The binder covers a largely helical surface of the DNA-binding transcriptional regulator YbjK from Actinomycetes, where alanines and a hydrophobic patch lie alongside several charged side chains.

Target sequence: MNIFYTCRGSIEGEQLAERGRGRERIELIARTAVQVTARKGLRGLTHRAVDRAAGLPDGSTSYHARTRARLLEITLEHMAAEEERALAAFFADAPPTRDETARLFARFVHASVHASAERTLARFELALEASRRPELRRIYNRTGARFRETATDTMRGLGSPAPERHARSLIAWCEGMALDSVAGAGAAAPPTLEELHIDAEELLDALLPPDERS

Starting minibinder, 91 residues: SLEQILANFEYFSEYLEEFGKEEGPDWLVDMREIQIGQLERQIRKLRERLEEGEDPEEVAAAIARLEELLEEAKEELARAKEEAEEEKEAS

Co-folded model of the target and the binder:
């Protein structure tokens, strides 16, 4: 506890600033932890590795995440929050058309396996770890439920006769393509944007009633 | 809510600025076209709501802000298209 600045107004202002700085520090730590996990794997994700990668003094990450379990949780919470924001933004109150849906999902998968390939690897590593860690599983399941709800609403808006089941198929395609492309047999030649767009169109055509415009 | 609708579209632009650099101009052109289509549909929905007289000052303010985002998105689309043509010529 720092008492060197004990003016009443100063103390209150300084504590508010410290709380704001603390939140910013947790976000930096979480972002850095995602990068460390992507580059070094989950085994390489340690408090010290995060401090060094973030340019923080030794002990900084431990102050905000006392245990390894907590470090994994804040890392996954950060990734989940970013995905939830993206889902809300891209599937806003004016739901996408059928063509827009195919293009959006193709472009999301493309980014996942090209621009964000490291982040995608980190997500899959955390997903597997979540099978053995109840708190991680709860965080992961919450984001998965939001994604499934969004996909269900999209499929319903497009006239699907079975929105929940079709949403599951769409999500399975996204996850399967991502995993195959970053870590599986497809990693040597990740799919192109055009290939993914064709895949998404064919999947939607198979699941949805005929498009009156095509 | 109107506030959430605006925040969602602002995040859309932030996302495209961040990932567009890595994905390249062809990816960005398509995403900007989608963004513009969604903005135009949302503005149309709000204009219908405004004609019905519900919360006219709030709805009008939201429309004005979305129209600013729409103009920005159109400028960014034009820039992305120009970059896409330059990359094809440089092949």
């Amino acid at each position: 506890m720092n008492i060197f600045y004990t003016c009443r107004g100063s103390i209150e202002g300084e504590q508010l600033a410290e709380r704001g700085r603390g939140r910013e520090r947790i976000e930096l730590i979480a972002r850095t932890a995602v990068q460390v996990t992507a580059r070094k794997g989950l085994r390489g994700l340690t408090h010290r590795a995060v401090d060094r990668a973030a340019g923080l003094p030794d002990g900084s990450t431990s102050y905000h995440a006392r245990t390894r379990a907590r470090l994994l949780e804040i890392t996954l919470e950060h990734m989940a929050a970013e995905e939830e924001r993206a889902l809300a933004a891209f599937f806003a109150d004016a739901p996408p058309t059928r063509d827009e849906t195919a293009r959006l999902f193709a472009r999301f998968v493309h980014a996942s396996v090209h621009a964000s390939a490291e982040r995608t690897l980190a997500r899959f590593e955390l997903a597997l770890e979540a099978s053995r860690r109840p708190e991680l599983r709860r965080i992961y399941n919450r984001t998965g439920a939001r994604f499934r709800e969004t996909a269900t609403d999209t499929m319903r808006g497009l006239g699907s006769p079975a929105p929940e089941r079709h949403a599951r198929s769409l999500i399975a395609w996204c996850e399967g393509m991502a995993l195959d492309s970053v870590a599986g047999a497809g990693a040597a030649a990740p799919p192109t944007l055009e290939e993914l767009h064709i895949d998404a169109e064919e999947l939607l055509d198979a699941l949805l009633p005929p498009d009156e415009r095509s | 809510s109107l506030e959430q609708i605006l925040a969602n579209f602002e995040y859309f632009s932030e996302y495209l600025e961040e990932f567009g650099k890595e994905e390249g101009p062809d990816w960005l052109v398509d995403m900007r076209e989608i963004q513009i289509g969604q903005l135009e549909r949302q503005i149309r929905k709000l204009r219908e709501r405004l004609e019905e007289g519900e919360d006219p000052e709030e709805v009008a303010a939201a429309i004005a802000r979305l129209e600013e985002l729409l103009e920005e998105a159109k400028e960014e689309l034009a820039r992305a298209k120009e970059e896409a043509e330059e990359e094809k010529e440089a092949s």

Binder helix 1 runs across target Ala89 and Phe90 toward Ala115, while helix 2 meets target Glu100, Arg103, Leu104 and Arg107. Every structure and effect described here comes from computational prediction, with nothing measured in the lab. Each variant is made from, and compared with, the incumbent, meaning the best design so far. Mutations are always in the binder.

## Variant 1

With F12Y, E23D and R41L, predicted affinity falls sharply. In the incumbent, binder Phe12 rests on target Ala89 and Phe90, Glu23 hydrogen-bonds to target His110 and the Ala115 backbone, and Arg41 pairs with target Glu100. Aspartate may be too short for those hydrogen bonds, and leucine cannot form a salt bridge, but the variant has no reliable pose to confirm either.

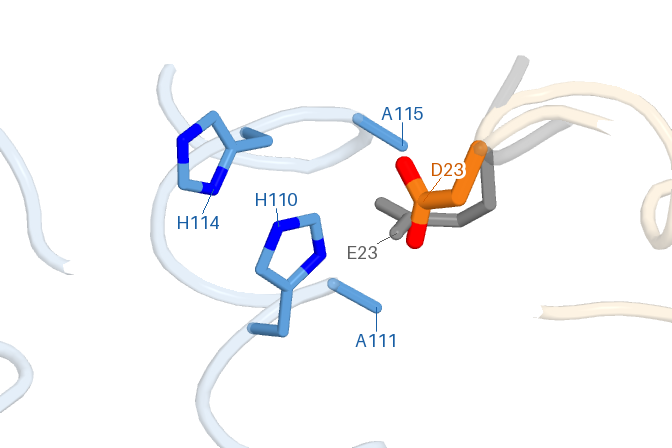
E23D overlaid on the earlier pose, with the old side chain gray, the new one orange, and target His110, Ala111, His114 and Ala115 blue. In every panel, a dashed line is a polar contact in that particular model; the text counts only contacts that most of the models share.

## Variant 2

N8D, F19G and K21P are predicted to be very harmful, and the binder's placement becomes uncertain. Its Asn8 normally touches target Ala88 and Ala89, and Phe19 touches target Ala115. Binder Lys21 has no steady contact, but adding both proline and glycine probably destabilizes helix 1.

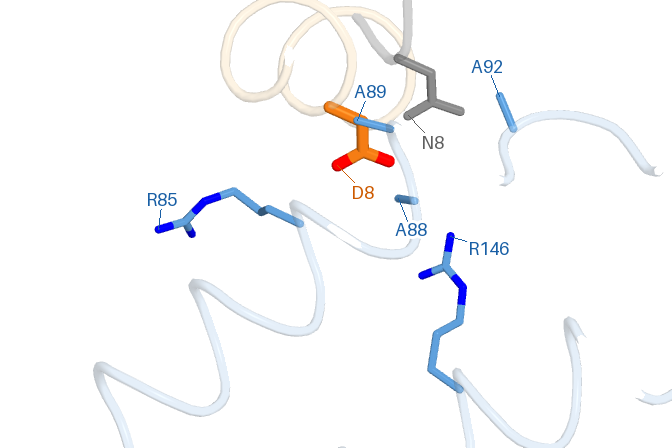
N8D beside target Arg85, Ala88, Ala89 and Ala92.

## Variant 3

Predicted affinity is far lower with N8V and E23Q, and no dependable complex emerges. Glutamine keeps the length of binder Glu23 without its charge, which suggests that the carboxylate matters near target His110. Valine, which favors helices only weakly, could also be responsible.

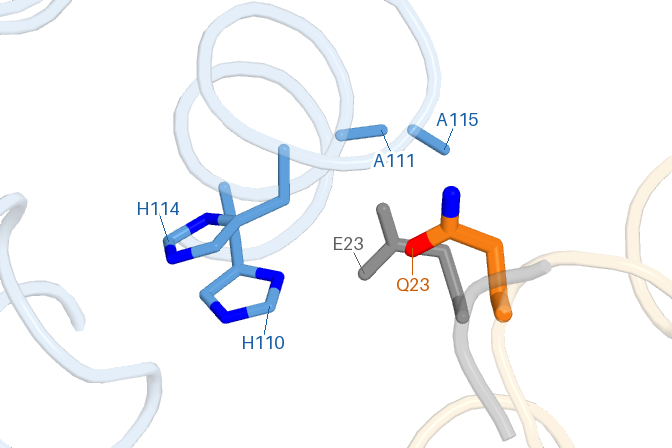
E23Q on the earlier pose, near target His110, Ala111 and Ala115.

## Variant 4

F12Y, E23R and Q42K lower predicted affinity greatly, leaving the pose unresolved. Arginine reverses the charge facing target His110, and tyrosine adds a hydroxyl at the nonpolar contact with target Phe90. Binder Gln42 only grazes target Asp93, so it seems a less likely cause.

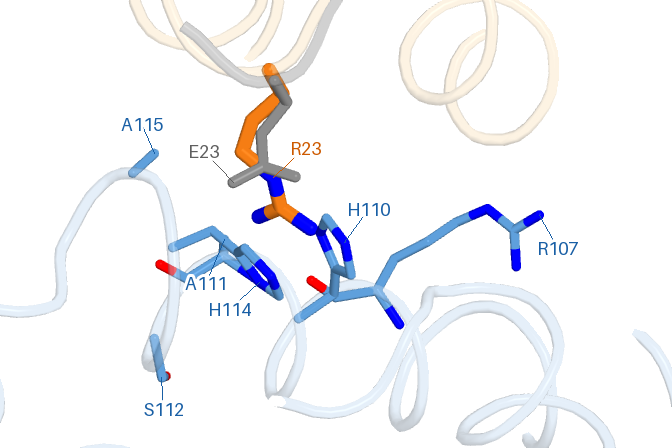
E23R on the earlier pose, among target Arg107, His110, His114 and Ala115.

## Variant 5

I5L, W27F and G37A bring a large drop in predicted affinity. Binder Trp27, in helix 2, lies against target Arg107 and Leu193 and hydrogen-bonds to the Arg107 backbone, a bond that phenylalanine's ring cannot donate. Binder Ile5 and Gly37 make only marginal contact. Without a trustworthy pose, crowding by their replacements also remains possible.

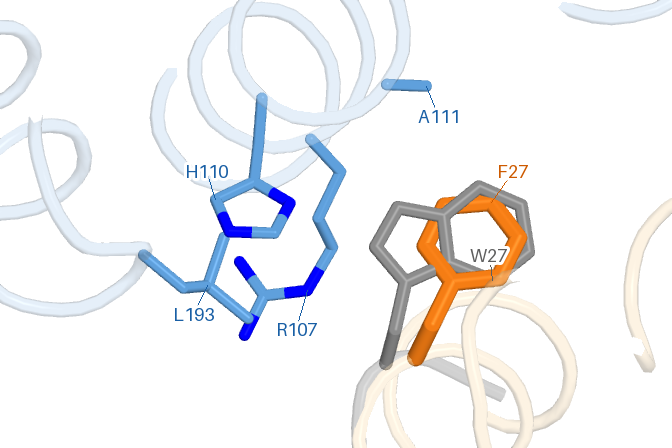
W27F on the earlier pose, with target Arg107, His110, Ala111 and Leu193.

## Variant 6

With F12W, E72R and S91A, predicted affinity rises, and this variant becomes the incumbent. Like the phenylalanine before it, binder Trp12 sits against target Phe90, but it also hydrogen-bonds to the target's Ala89 backbone. Nearby, binder Asn8 and the Ala7 backbone gain hydrogen bonds to target Arg85, Tyr11 reaches target Phe90, and Asn8 leaves target Ala88.

Binder positions 72, in helix 3, and 91, at the chain's end, have no steady target contact before or after. Tryptophan, with its broad ring and NH donor, is therefore the likeliest contributor, although it is not tested alone.

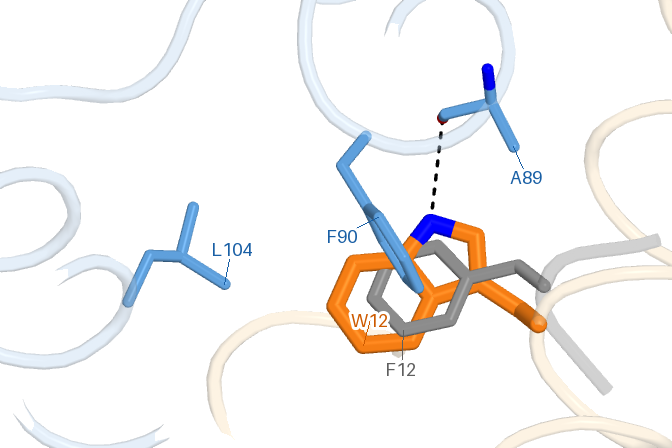
F12W beside target Ala89, Phe90 and Leu104.

## Variant 7

E23I and K45H are predicted to be strongly harmful, with no convincing docked arrangement. Isoleucine cannot reproduce the side-chain hydrogen bonds from binder Glu23 to target His110 and Ala115. That probably costs more than replacing binder Lys45, which just brushes target Asp93.

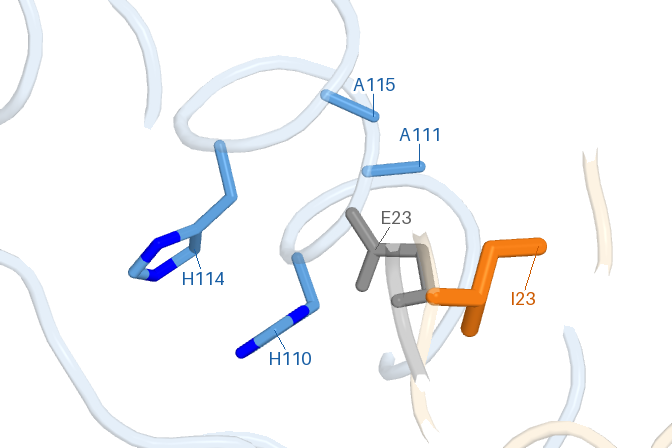
E23I on the earlier pose, facing target His110, Ala111 and Ala115.

## Variant 8

Predicted affinity falls steeply with E23L, D26L and I34F, and the binder cannot be placed reliably. Leucine again strips the polar group from position 23. Binder Ile34 fits against target Glu100, Arg103 and Leu104, where a rigid ring may be too bulky. Binder Asp26 has little direct contact to lose, only skimming target Leu193.

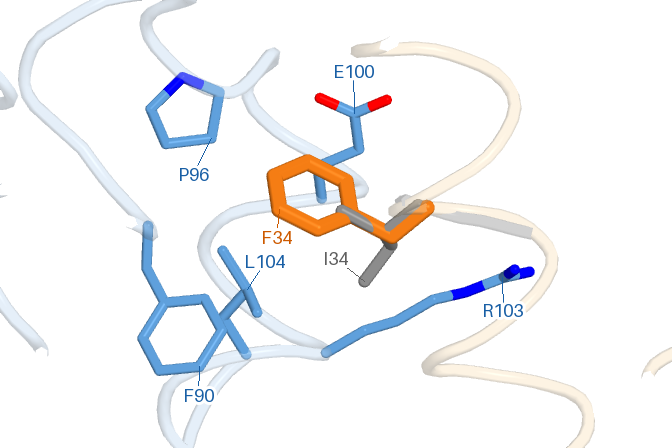
I34F on the earlier pose, among target Phe90, Glu100, Arg103 and Leu104.

## Variant 9

For N8Y and M31Q, predicted affinity is much lower and the pose is uncertain. In the incumbent, binder Asn8 hydrogen-bonds to target Arg85 and Asp93, a geometry that tyrosine is unlikely to match. Binder Met31 lies on target Leu104 and Arg107, where a polar amide may be a poor substitute.

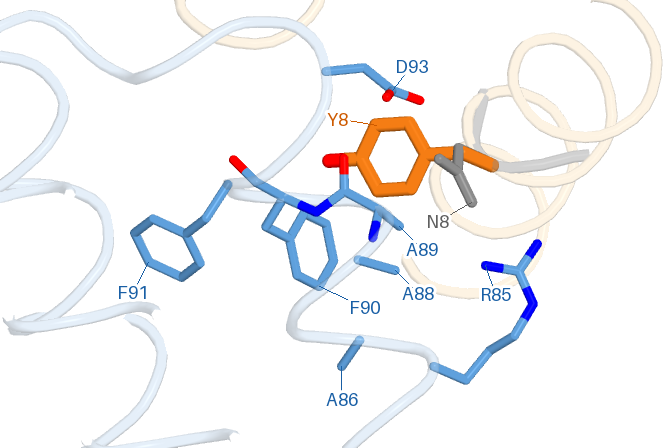
N8Y on the earlier pose, near target Arg85, Ala89 and Asp93.

## Variant 10

Y11E and R41G cut predicted affinity heavily. Binder Tyr11 spans target Arg85, Ala86, Ala89 and Phe90, a mostly nonpolar surface that glutamate would cover poorly. Glycine removes the salt bridge to target Glu100 and may loosen helix 2. The modelled complex is too uncertain to show new contacts.

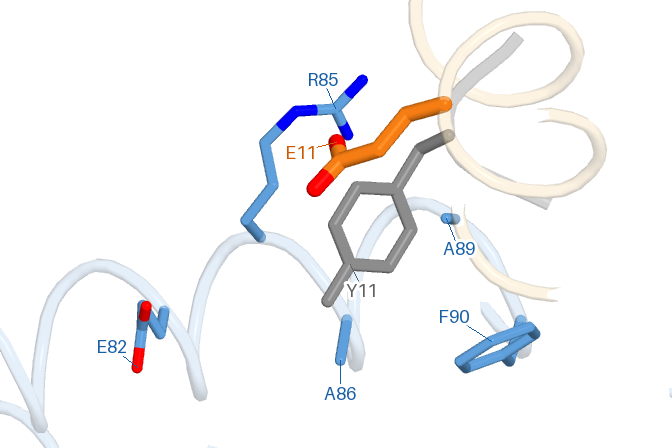
Y11E on the earlier pose, over target Arg85, Ala86, Ala89 and Phe90.

## Variant 11

Together, N8Q, Y11W and I34N are predicted to be very harmful, and no clear binding mode remains. The first two enlarge neighboring helix 1 side chains, perhaps upsetting their fit around target Arg85 and Ala89. The third puts a polar group where binder Ile34 meets target Leu104.

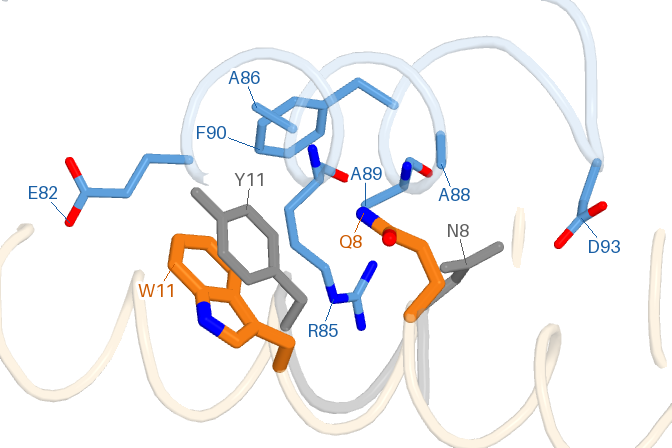
Y11W and N8Q on the earlier pose, near target Arg85, Ala89, Phe90 and Asp93.

## Variant 12

With Y15I, E22V and Q42E, predicted affinity is lower. The binder shifts: its Tyr15 contacts target Phe90 and Phe108 in the incumbent, whereas Ile15 meets target Arg85, Ala88 and Ala89. Binder position 22 loses target Ala115, and position 42 loses its faint contact with target Asp93.

Both hydrogen bonds to target Arg85 also disappear. New packing, of binder Asn8 on target Asp93 and Trp12 on target Ala89 and Ala92, apparently does not compensate.

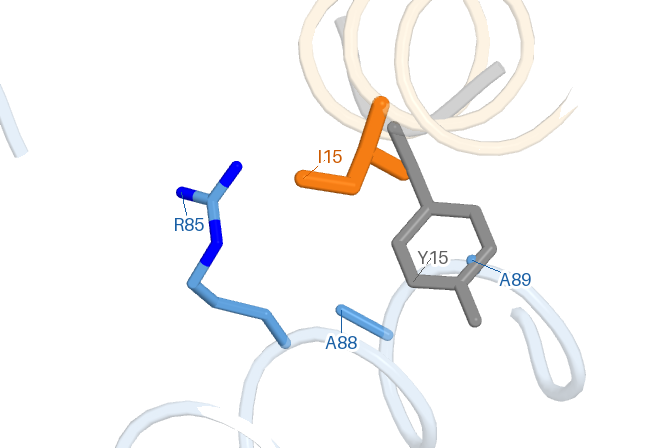
Y15I with the old binder superimposed, beside target Arg85, Ala88 and Ala89.

## Variant 13

Predicted affinity falls a long way with Y11V and W12Y. In a shifted pose, binder Val11 scarcely reaches target Ala88, giving up tyrosine's broad coverage. Binder Tyr12 touches target Ala89 but lacks tryptophan's hydrogen bond and its contact with target Phe90. Binder Tyr15 picks up target Ala86, while the bonds to target Arg85 are lost. The incumbent's two rings seem to hold helix 1 in register.

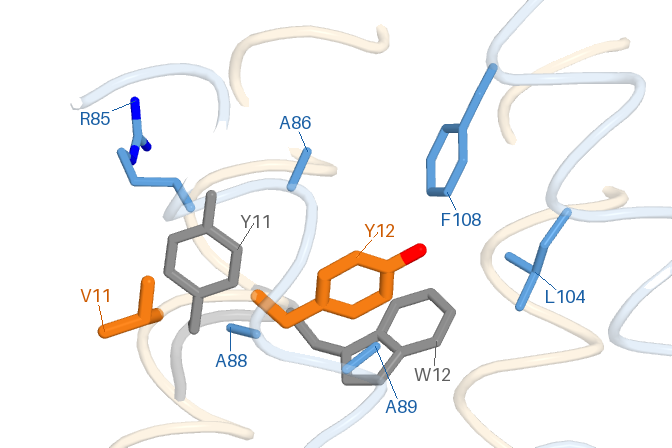
W12Y and Y11V with the old binder superimposed, near target Arg85, Ala88 and Ala89.

## Variant 14

Y15N and D30K give far lower predicted affinity and no credible pose. Binder Asp30 forms salt bridges with target Arg103 and Arg107, so lysine probably turns attraction into repulsion. Asparagine also removes the ring that meets target Phe90 and Phe108.

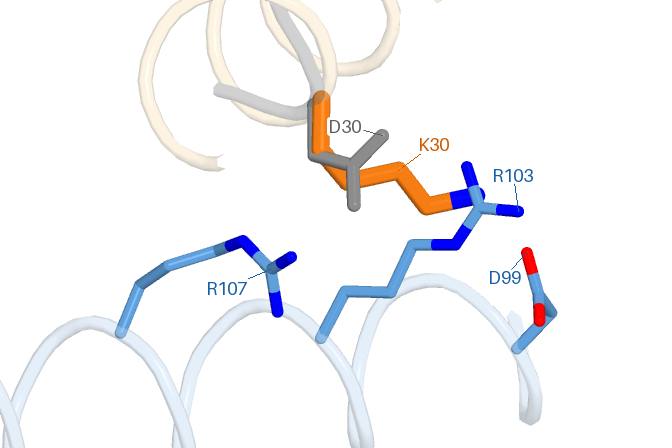
D30K on the earlier pose, with target Asp99, Arg103 and Arg107.

## Variant 15

S13A and F19M are predicted to be helpful, and both pass into the new incumbent. Binder Met19 settles against target Ala111, whereas Phe19 touched target Ala115. A flexible chain may follow this alanine-rich surface better. Binder position 13 has no steady contact in either form, though alanine could stabilize helix 1. The two effects cannot be separated.

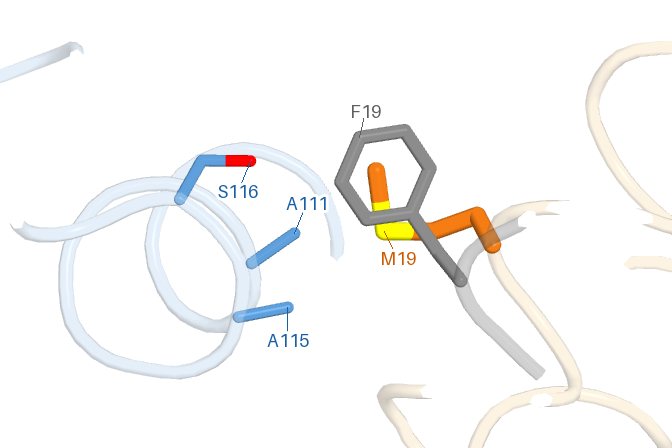
F19M beside target Ala111, Ala115 and Ser116.

## Variant 16

With E23Y and I34E, predicted affinity drops sharply and the binder has no dependable placement. Tyrosine replaces the carboxylate at target His110 and Ala115 with a bulky ring. Glutamate at position 34 brings charge next to target Leu104 and may be repelled by target Glu100, despite the nearby target Arg103.

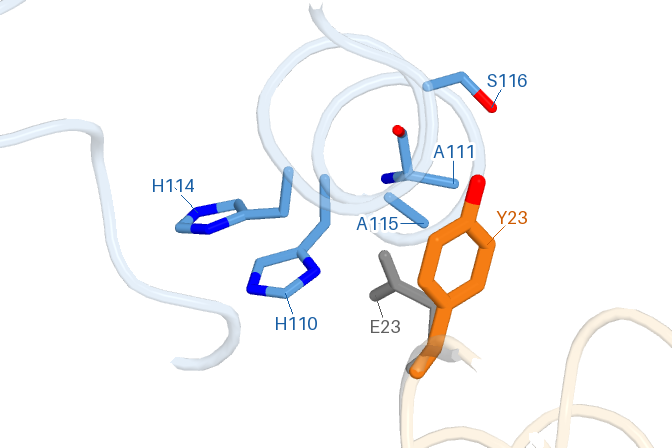
E23Y on the earlier pose, near target His110, Ala111 and Ala115.

## Variant 17

Predicted affinity is far lower for A7K, N8D and M31H, and the complex is poorly defined. Binder Ala7 bonds to target Arg85 through its backbone, so that contact does not explain a penalty for lysine. Aspartate at position 8 might seem suited to the same arginine, yet it does not rescue this combination. Histidine may fit target Leu104 and Arg107 less well than the flexible, nonpolar Met31 of the binder.

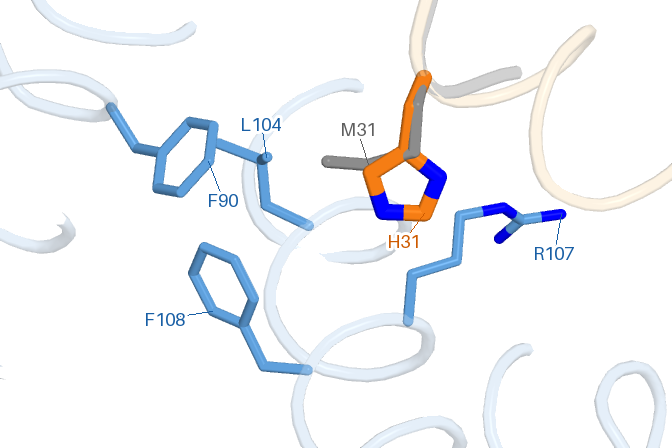
M31H on the earlier pose, among target Phe90, Leu104, Arg107 and Phe108.

## The resulting design

The best design is variant 15, which carries F12W, S13A, F19M, E72R and S91A. Its predicted affinity is far higher than that of the starting design, and its interface is modelled with confidence.

Final sequence: SLEQILANFEYWAEYLEEMGKEEGPDWLVDMREIQIGQLERQIRKLRERLEEGEDPEEVAAAIARLEELLERAKEELARAKEEAEEEKEAA

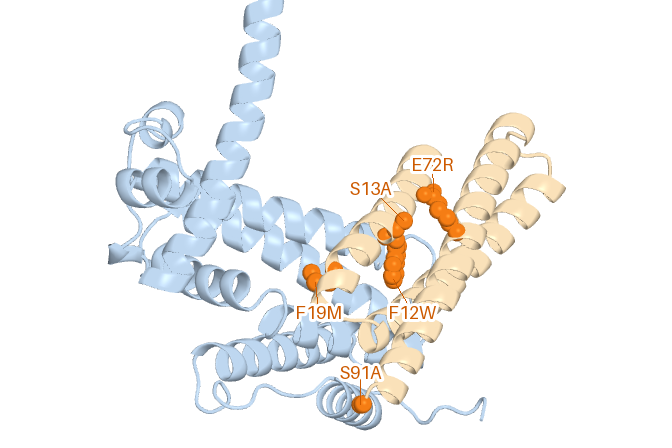
The whole final complex, with the target pale blue, the binder pale orange, and side chains that differ from the start as orange spheres.

## What this target wants

Every variant combines mutations, so preferences at single positions are inferences. On binder helix 1, the predictions favor an aromatic cluster of Tyr11, Trp12 and Tyr15 around target Phe90, with tryptophan also bonding to the target's Ala89 backbone. A compact, polar Asn8 suits target Arg85, and a flexible, nonpolar Met19 suits target Ala111. Binder Glu23 appears to supply both the reach and the charge for target His110 and the Ala115 backbone, as every variant replacing it has far lower predicted affinity.

On binder helix 2, the predictions favor Trp27 for packing and a hydrogen bond at target Arg107, and nonpolar Met31 and Ile34 over target Leu104. Complementary charges flank them: binder Asp30 faces target Arg103 and Arg107, and binder Arg41 faces target Glu100. Binder Glu33 and Gln38 add polar contacts but are untested.

The predictions argue against shrinking the aromatic cluster, putting polar side chains at 31 or 34, removing or reversing the paired charges, and introducing glycine or proline into the contact helices. Extra bulk is no general remedy either, since variants with larger residues at 8, 11 or 34 all fare much worse.